The binder covered a patch on a DUF211 domain-containing protein from Nitrososphaerota, whose sequence here may represent a single domain. This surface comprised a loop with proline, histidine, isoleucine and serine side chains, the acidic face of the following helix, the basic end of another helix, and a neighboring loop bearing a glutamate. The binder was a nanobody (VHH) of 118 residues. All structures and binding effects described here came from computation, and none was measured.

Target sequence: MSEDPSSLSRVVLDILKPHIPSLVEFCREISKVKGVKKVNGIVVEVDAETDSIKLTVEGRNIDFDELQSVVKRLGAAIHSVDEVLVEG

Starting binder sequence: QVQLQESGGGLVQAGGSLRLSCAASGTIDSIGGAGWYRQAPGKEREFVATITEGGSTNYADSVKGRFTISRDNAKNTVYLQMNSLKPEDTAVYYCAVIDKYYNNVTYWGQGTQVTVSS

Predicted starting complex, target first:
Amino acid sequence: MSEDPSSLSRVVLDILKPHIPSLVEFCREISKVKGVKKVNGIVVEVDAETDSIKLTVEGRNIDFDELQSVVKRLGAAIHSVDEVLVEG
Amino acid sequence: QVQLQESGGGLVQAGGSLRLSCAASGTIDSIGGAGWYRQAPGKEREFVATITEGGSTNYADSVKGRFTISRDNAKNTVYLQMNSLKPEDTAVYYCAVIDKYYNNVTYWGQGTQVTVSS
């Protein structure tokens, strides 16, 4: 069970999100990504064009490629990957 | 209390054009950000275009150059001009808006069907 040799268990992203969809709906969609168990979104900055979001995604064997595609599908962009946790 | 009424969908041949409209009514004070999303059968709803209160636009790569989003703030209405339509554009199109002052809630329309035949 928890004996997988390595697992992507947390990633922190700096997201540039358009004002739509709302943060709640954005995080709900992220939570559907394979391996995700928790999503925390914090608005860091709001300007006329975008919301800057600190997005923390936690789980087990998180599918990072799917995570990237969902972010893009929702109209947002990953500005940077700020933290990665891989567990053995 | 907030209602979004989409119109302008329908059946069109490939290469054709449609113009979608989305009128907001009810207790919304003003439209902040707005956009269009679409959902093809068996797929998740995907971003098509957004427009800010100030008029800045953003488009999905698959529609860039063919679709134009615009807004008329006096009428609380958002538009999507769709040109050079392809069968791949077939989907239910949903209008989405955020109230200028209550930005933690997205209002969604009920959707309008766009069908592009080859």

Residues were numbered sequentially along each chain, not by an antibody scheme. In the starting model, binder framework residues R45 and F47 hydrogen-bonded to target R73, while W108 bonded to target E25. The binder's Y37, A96 and I98 lay against target I20, and its CDR2 loop met target E49. Each design was made from, and compared with, the best design so far, called the baseline. All substitutions were in the binder.

## Design 1: V97I

V97I, in CDR3, left predicted affinity essentially unchanged. Valine had only grazed target I20, and isoleucine did the same. Both are hydrophobic and beta-branched, and the extra carbon found no new contact. The starting design remained the baseline.

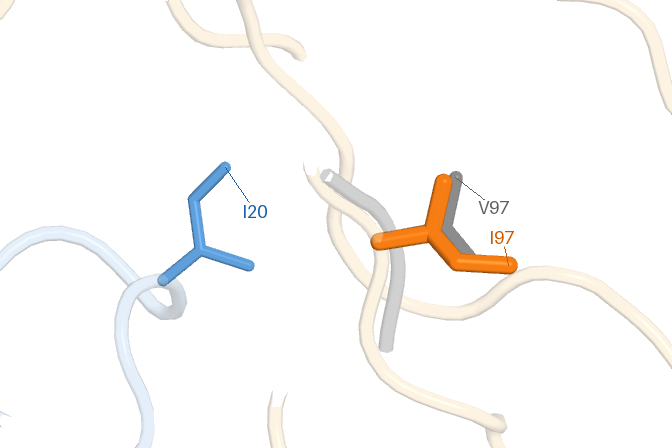
V97I is shown beside target I20, with the old side chain in gray, the new one in orange and target residues in blue. Dashes in these pictures mark polar contacts in a single prediction; the text goes by what most predictions agree on, which may be fewer bonds.

## Design 2: G35L and N104L

G35L in CDR1, together with N104L in CDR3, was computed to be unfavorable. In the baseline, G35 had marginal contact with target I20, and N104 with target S22. The variant could not be placed reliably on the target, so its contacts were unknown. Leucine may have been too bulky for a glycine site, or a poor replacement for a polar amide, but the effects could not be separated. Neither substitution was kept.

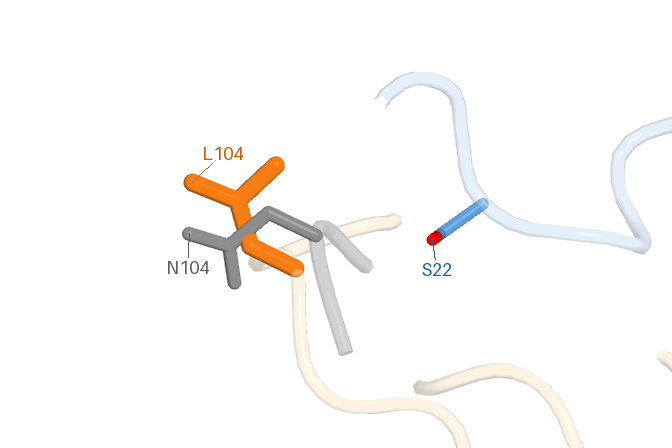
N104L is shown near target S22, with the variant laid onto the earlier design's pose.

## Design 3: V97I and N104T

With the CDR3 substitutions V97I and N104T, the design was expected to bind about as well as the baseline. Position 97 again only brushed target I20. T104 formed a backbone hydrogen bond to target S22, which asparagine had scarcely reached, and binder I98 gained contact with target H19. These additions brought no clear predicted benefit, and the baseline stood.

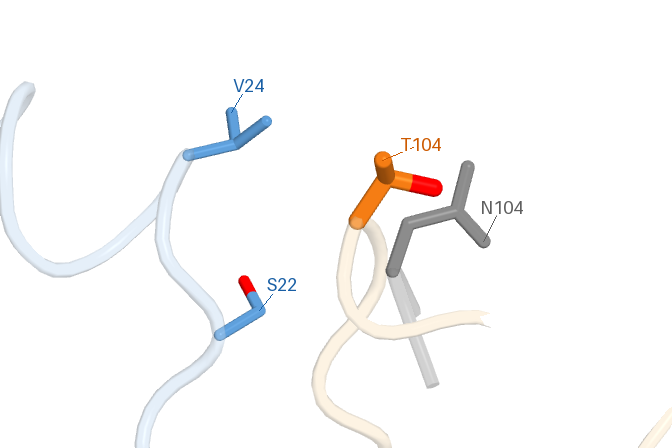
N104T is shown with target S22 and V24.

## Design 4: T52S

The CDR2 substitution T52S was computed to be neutral. Threonine had rested against target E49. Serine preserved that contact and hydrogen-bonded to the backbone of target A48, while binder T106 gained contact with target P21. The threonine methyl group thus seemed dispensable, and the new bond may only have replaced one made with water. T52 was retained.

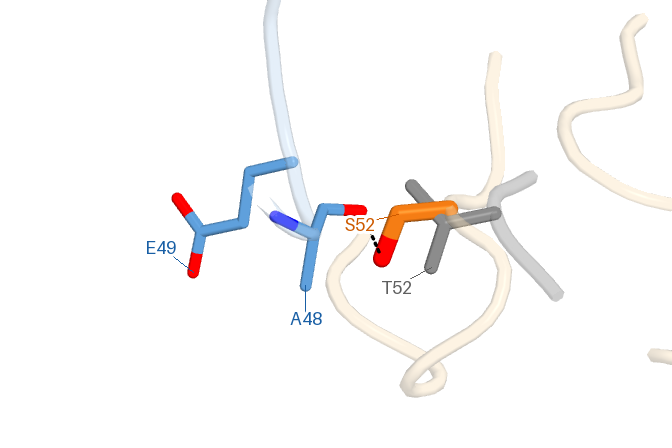
T52S is shown with target A48 and E49.

## Design 5: S56N and A96P

Predicted affinity was lower when S56N in CDR2 was combined with A96P at the base of CDR3. S56 had touched and hydrogen-bonded to target E49, and A96 had sat against target I20. No dependable binding arrangement emerged for the variant. Proline lacks a backbone amide hydrogen and could have distorted the strand leading into CDR3, although the longer asparagine might also have fitted poorly. Both were discarded.

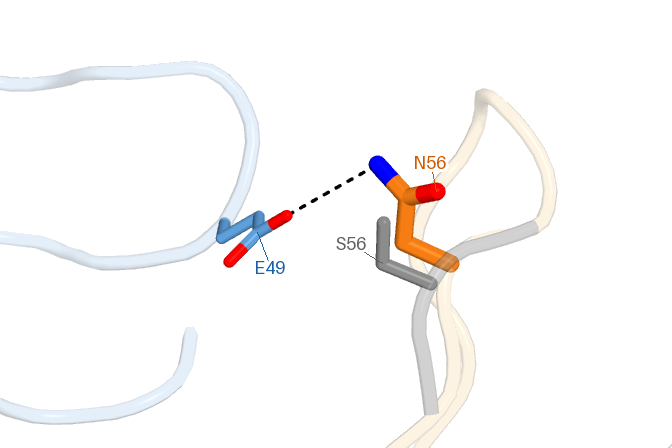
S56N is shown beside target E49.

## Design 6: A34L and T50N

The modelled interface deteriorated with A34L in CDR1 and T50N in CDR2. Both original residues lay at the fringe of the target loop, A34 near I20 and T50 near P18 and I20. The variant's position on the target was uncertain, and these faint baseline contacts did not explain the result. The baseline was unchanged.

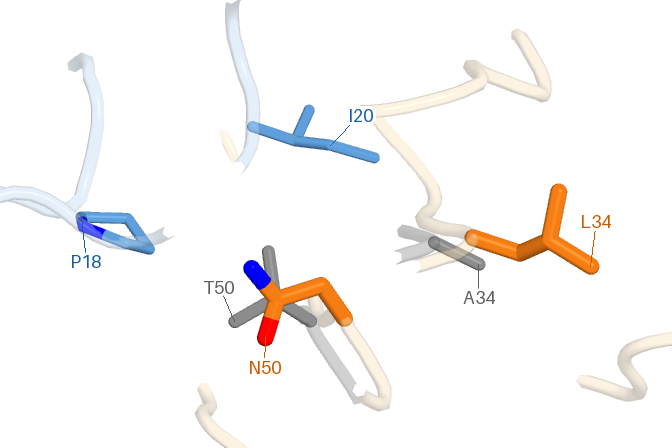
T50N and A34L are shown with target P18 and I20, with the variant superimposed on the earlier design's pose.

## Design 7: G33V and N104S

G33V in CDR1 and N104S in CDR3 gave a design expected to be a weaker binder. G33 had been in slight contact with target I20, and N104 with target S22. The model did not settle on a trustworthy complex. A branched, nonpolar valine may have crowded the target loop or restricted CDR1, but a contribution from S104 could not be excluded. The pair was not carried forward.

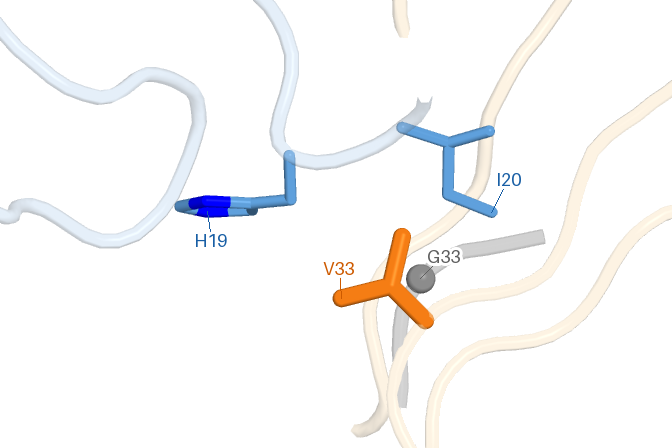
G33V is shown with target H19 and I20.

## Design 8: N104A and T106L

Together, N104A and T106L in CDR3 were computed to be unfavorable. T106 had hydrogen-bonded to the backbone of target S22, a residue that N104 only skimmed. The variant had no reliable placement. Both substitutions removed polar groups, so a loss of hydrogen bonding beside the target loop was a plausible but unconfirmed cause. Neither was adopted.

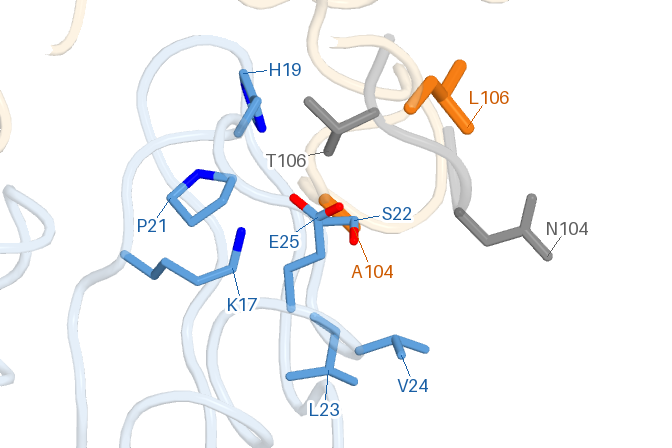
T106L and N104A are shown with target K17, H19 and P21 through E25, with the variant laid onto the earlier design's pose.

## Design 9: I28L and G33S

Predicted affinity was higher with the CDR1 substitutions I28L and G33S. Position 28 made no persistent target contact as either isoleucine or leucine. At position 33, glycine had only grazed target I20, whereas serine lay against both H19 and I20 and hydrogen-bonded to H19. Elsewhere, binder I98 lost its contact with target S22.

A small hydroxyl side chain suits a nearby histidine, whose ring can donate or accept a hydrogen bond. The contacts therefore pointed to S33, although an indirect effect of L28 remained possible. This design became the baseline, with both substitutions.

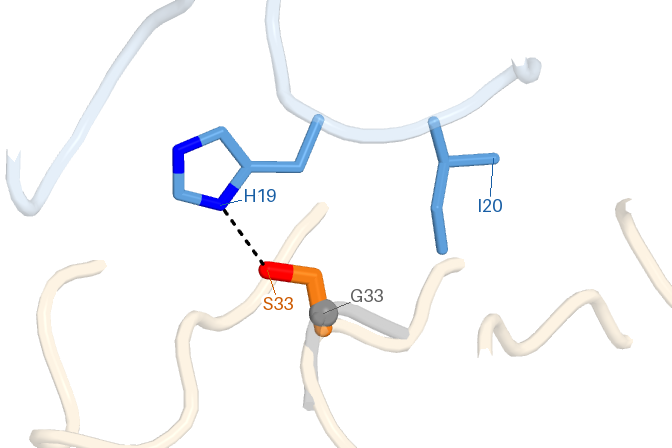
G33S is shown with target H19 and I20.

## Design 10: G35A

G35A, in CDR1, improved the modelled interface greatly. Glycine had hardly reached target I20, but the alanine methyl group settled against it, while binder Y37 lost its close packing with that residue. The methyl probably filled a small hydrophobic gap, and may also have steadied the backbone. A gap of limited size would be consistent with the result for leucine in design 2, though that design carried another substitution. A35 joined L28 and S33 in the new baseline.

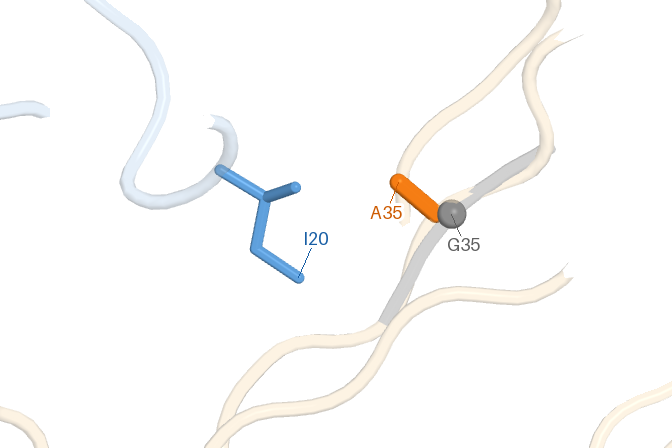
G35A is shown beside target I20.

## Design 11: S33G and S56G

The combination of S33G in CDR1 and S56G in CDR2 lowered predicted affinity. Position 33 lost its hydrogen bond and contact with target H19, and was left just brushing I20. Position 56 likewise lost its bond to target E49 and kept only a faint contact, although binder T52 moved against E49. Because both hydroxyl groups were removed at once, this comparison could not apportion the loss. Both serines stayed in the baseline.

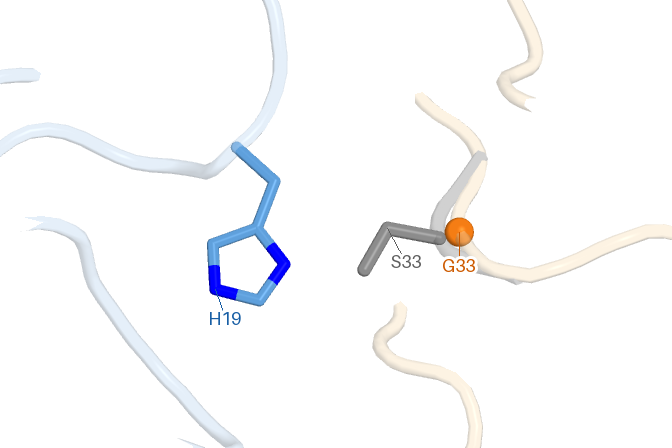
S33G is shown beside target H19.

## Design 12: A34I and V97Y

A design carrying A34I in CDR1 and V97Y in CDR3 was expected to be a much weaker binder. A34 and V97 had each made only glancing contact with target I20, and the variant yielded no credible complex. Side chains at these positions often face into the nanobody fold, so enlarging them may have displaced neighbors such as binder A35 and I98. Either or both could have been responsible, and both were dropped.

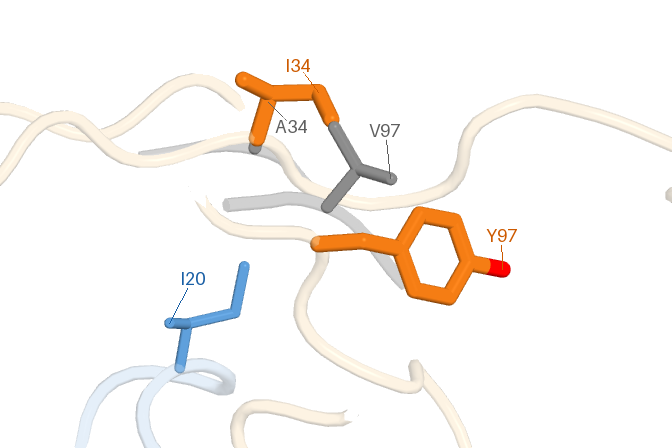
A34I and V97Y are shown with target I20, with the variant superimposed on the earlier design's pose.

## Design 13: I98Q and T106N

I98Q and T106N, both in CDR3, were computed to be favorable. In the baseline, I98 and T106 had each rested on target I20. Q98 kept that contact and extended to target H19, while N106 exchanged it for a hydrogen bond to target E25.

Glutamine can lay its methylene groups against a nonpolar residue while presenting a polar tip near histidine, and the asparagine amide is a suitable donor for a carboxylate. Neither substitution was tested alone, so the gain belonged to the pair. Both entered the new baseline.

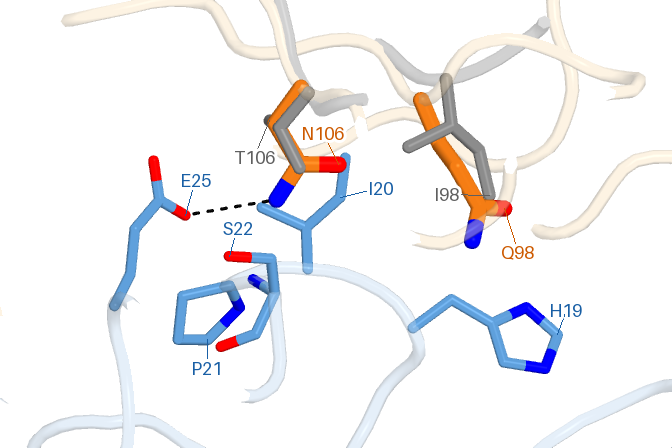
T106N and I98Q are shown with target H19, I20, P21, S22 and E25.

## Design 14: Q98Y

The modelled interface deteriorated with Q98Y in CDR3. Tyrosine touched target H19 and I20 just as glutamine had, so the contacts offered no explanation. The rigid ring may have fitted the space less comfortably than a slender, flexible chain. Q98 was retained.

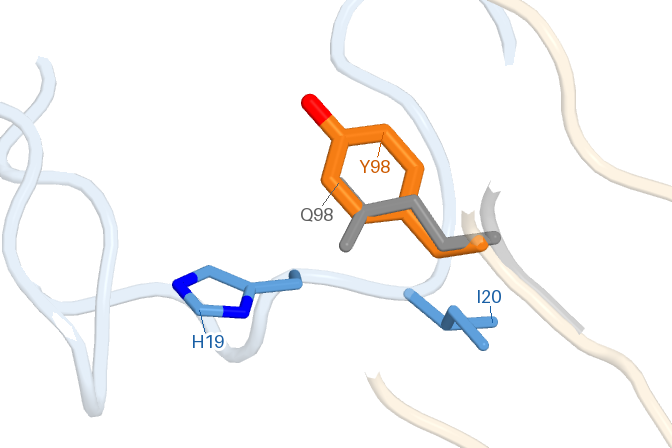
Q98Y is shown with target H19 and I20.

## Design 15: S33K

Predicted affinity was far lower with S33K in CDR1. Lysine still lay against target H19 but did not form the hydrogen bond that serine had made. Its long, positively charged side chain was probably difficult to accommodate so close to the histidine. Together with the glycine and valine designs, this suggested a preference for a short polar residue. S33 remained in place.

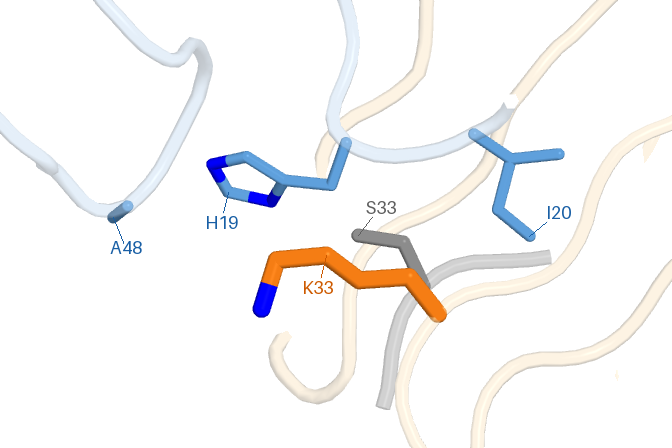
S33K is shown with target H19, I20 and A48.

## Design 16: A35D

A35D, in CDR1, was computed to be highly unfavorable. Alanine had sat directly against target I20, and the aspartate variant could not be positioned with confidence. Burying a carboxylate beside isoleucine would strip away its water without supplying a polar partner, which likely accounted for the loss. The baseline kept A35.

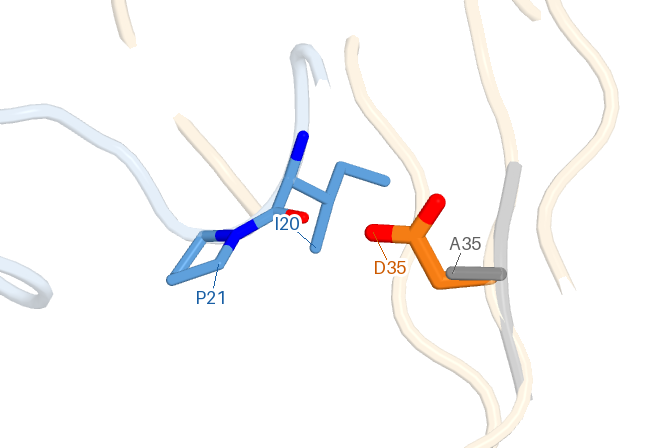
A35D is shown with target I20 and P21, with the variant laid onto the earlier design's pose.

## Design 17: S56G

S56G in CDR2 made no appreciable difference to predicted affinity. Glycine gave up the serine's hydrogen bond to target E49 and only skimmed that residue. The bond therefore appeared to contribute little, perhaps because water could replace it. This implicated S33G in the loss seen in design 11, although the two baselines differed. S56 was kept.

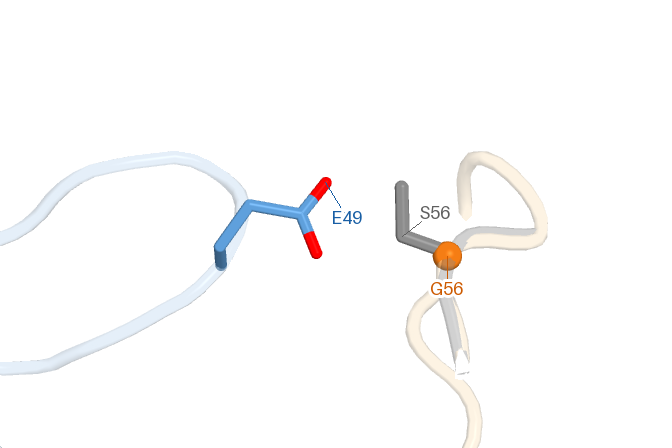
S56G is shown beside target E49.

## Final design

Design 13 was the best overall, carrying I28L, G33S, G35A, I98Q and T106N. It was expected to be a much stronger binder than the starting design, and its interface was modelled with confidence.

Final binder sequence: QVQLQESGGGLVQAGGSLRLSCAASGTLDSIGSAAWYRQAPGKEREFVATITEGGSTNYADSVKGRFTISRDNAKNTVYLQMNSLKPEDTAVYYCAVQDKYYNNVNYWGQGTQVTVSS

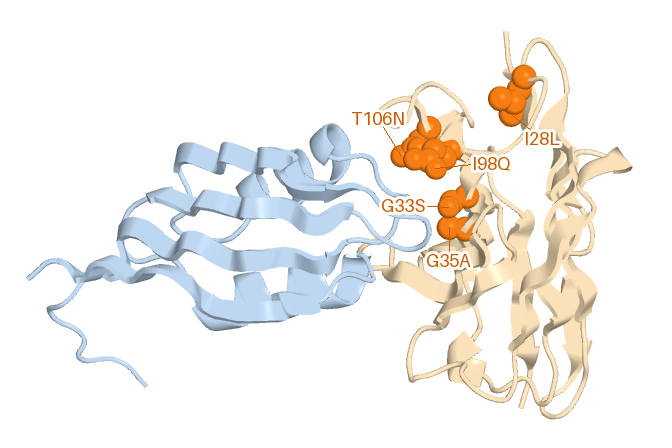
The whole final complex is shown with the target in pale blue, the binder in pale orange and the side chains that differ from the start as orange spheres.

## Preferences of the target

The predictions favored a close fit around target H19 and I20. The clearest preference was for a small nonpolar residue, alanine, at binder position 35, which enclosed I20 along with A96, Q98 and W108. A short hydrogen-bonding side chain, serine, was preferred at position 33 beside H19. Glutamine at 98 and asparagine at 106 were favored as a pair, with N106 joining W108 in bonding to target E25.

The framework supplied the other side of the modelled interface. Binder Y37 bonded to the backbone of target I20 and L74, R45 and F47 made backbone hydrogen bonds with target R73, and D61 formed a salt bridge with target K72. These positions were not varied, nor was binder E44, which remained near the like charge of target E29.

The predictions argued against aspartate at 35, lysine at 33 and tyrosine at 98, and, less conclusively, against bulky residues at 34 and 35. Added or lost hydrogen bonds near target A48 and E49 mattered little. Overall, they favored compact side chains matched to the target's histidine and isoleucine, with polar donors facing E25.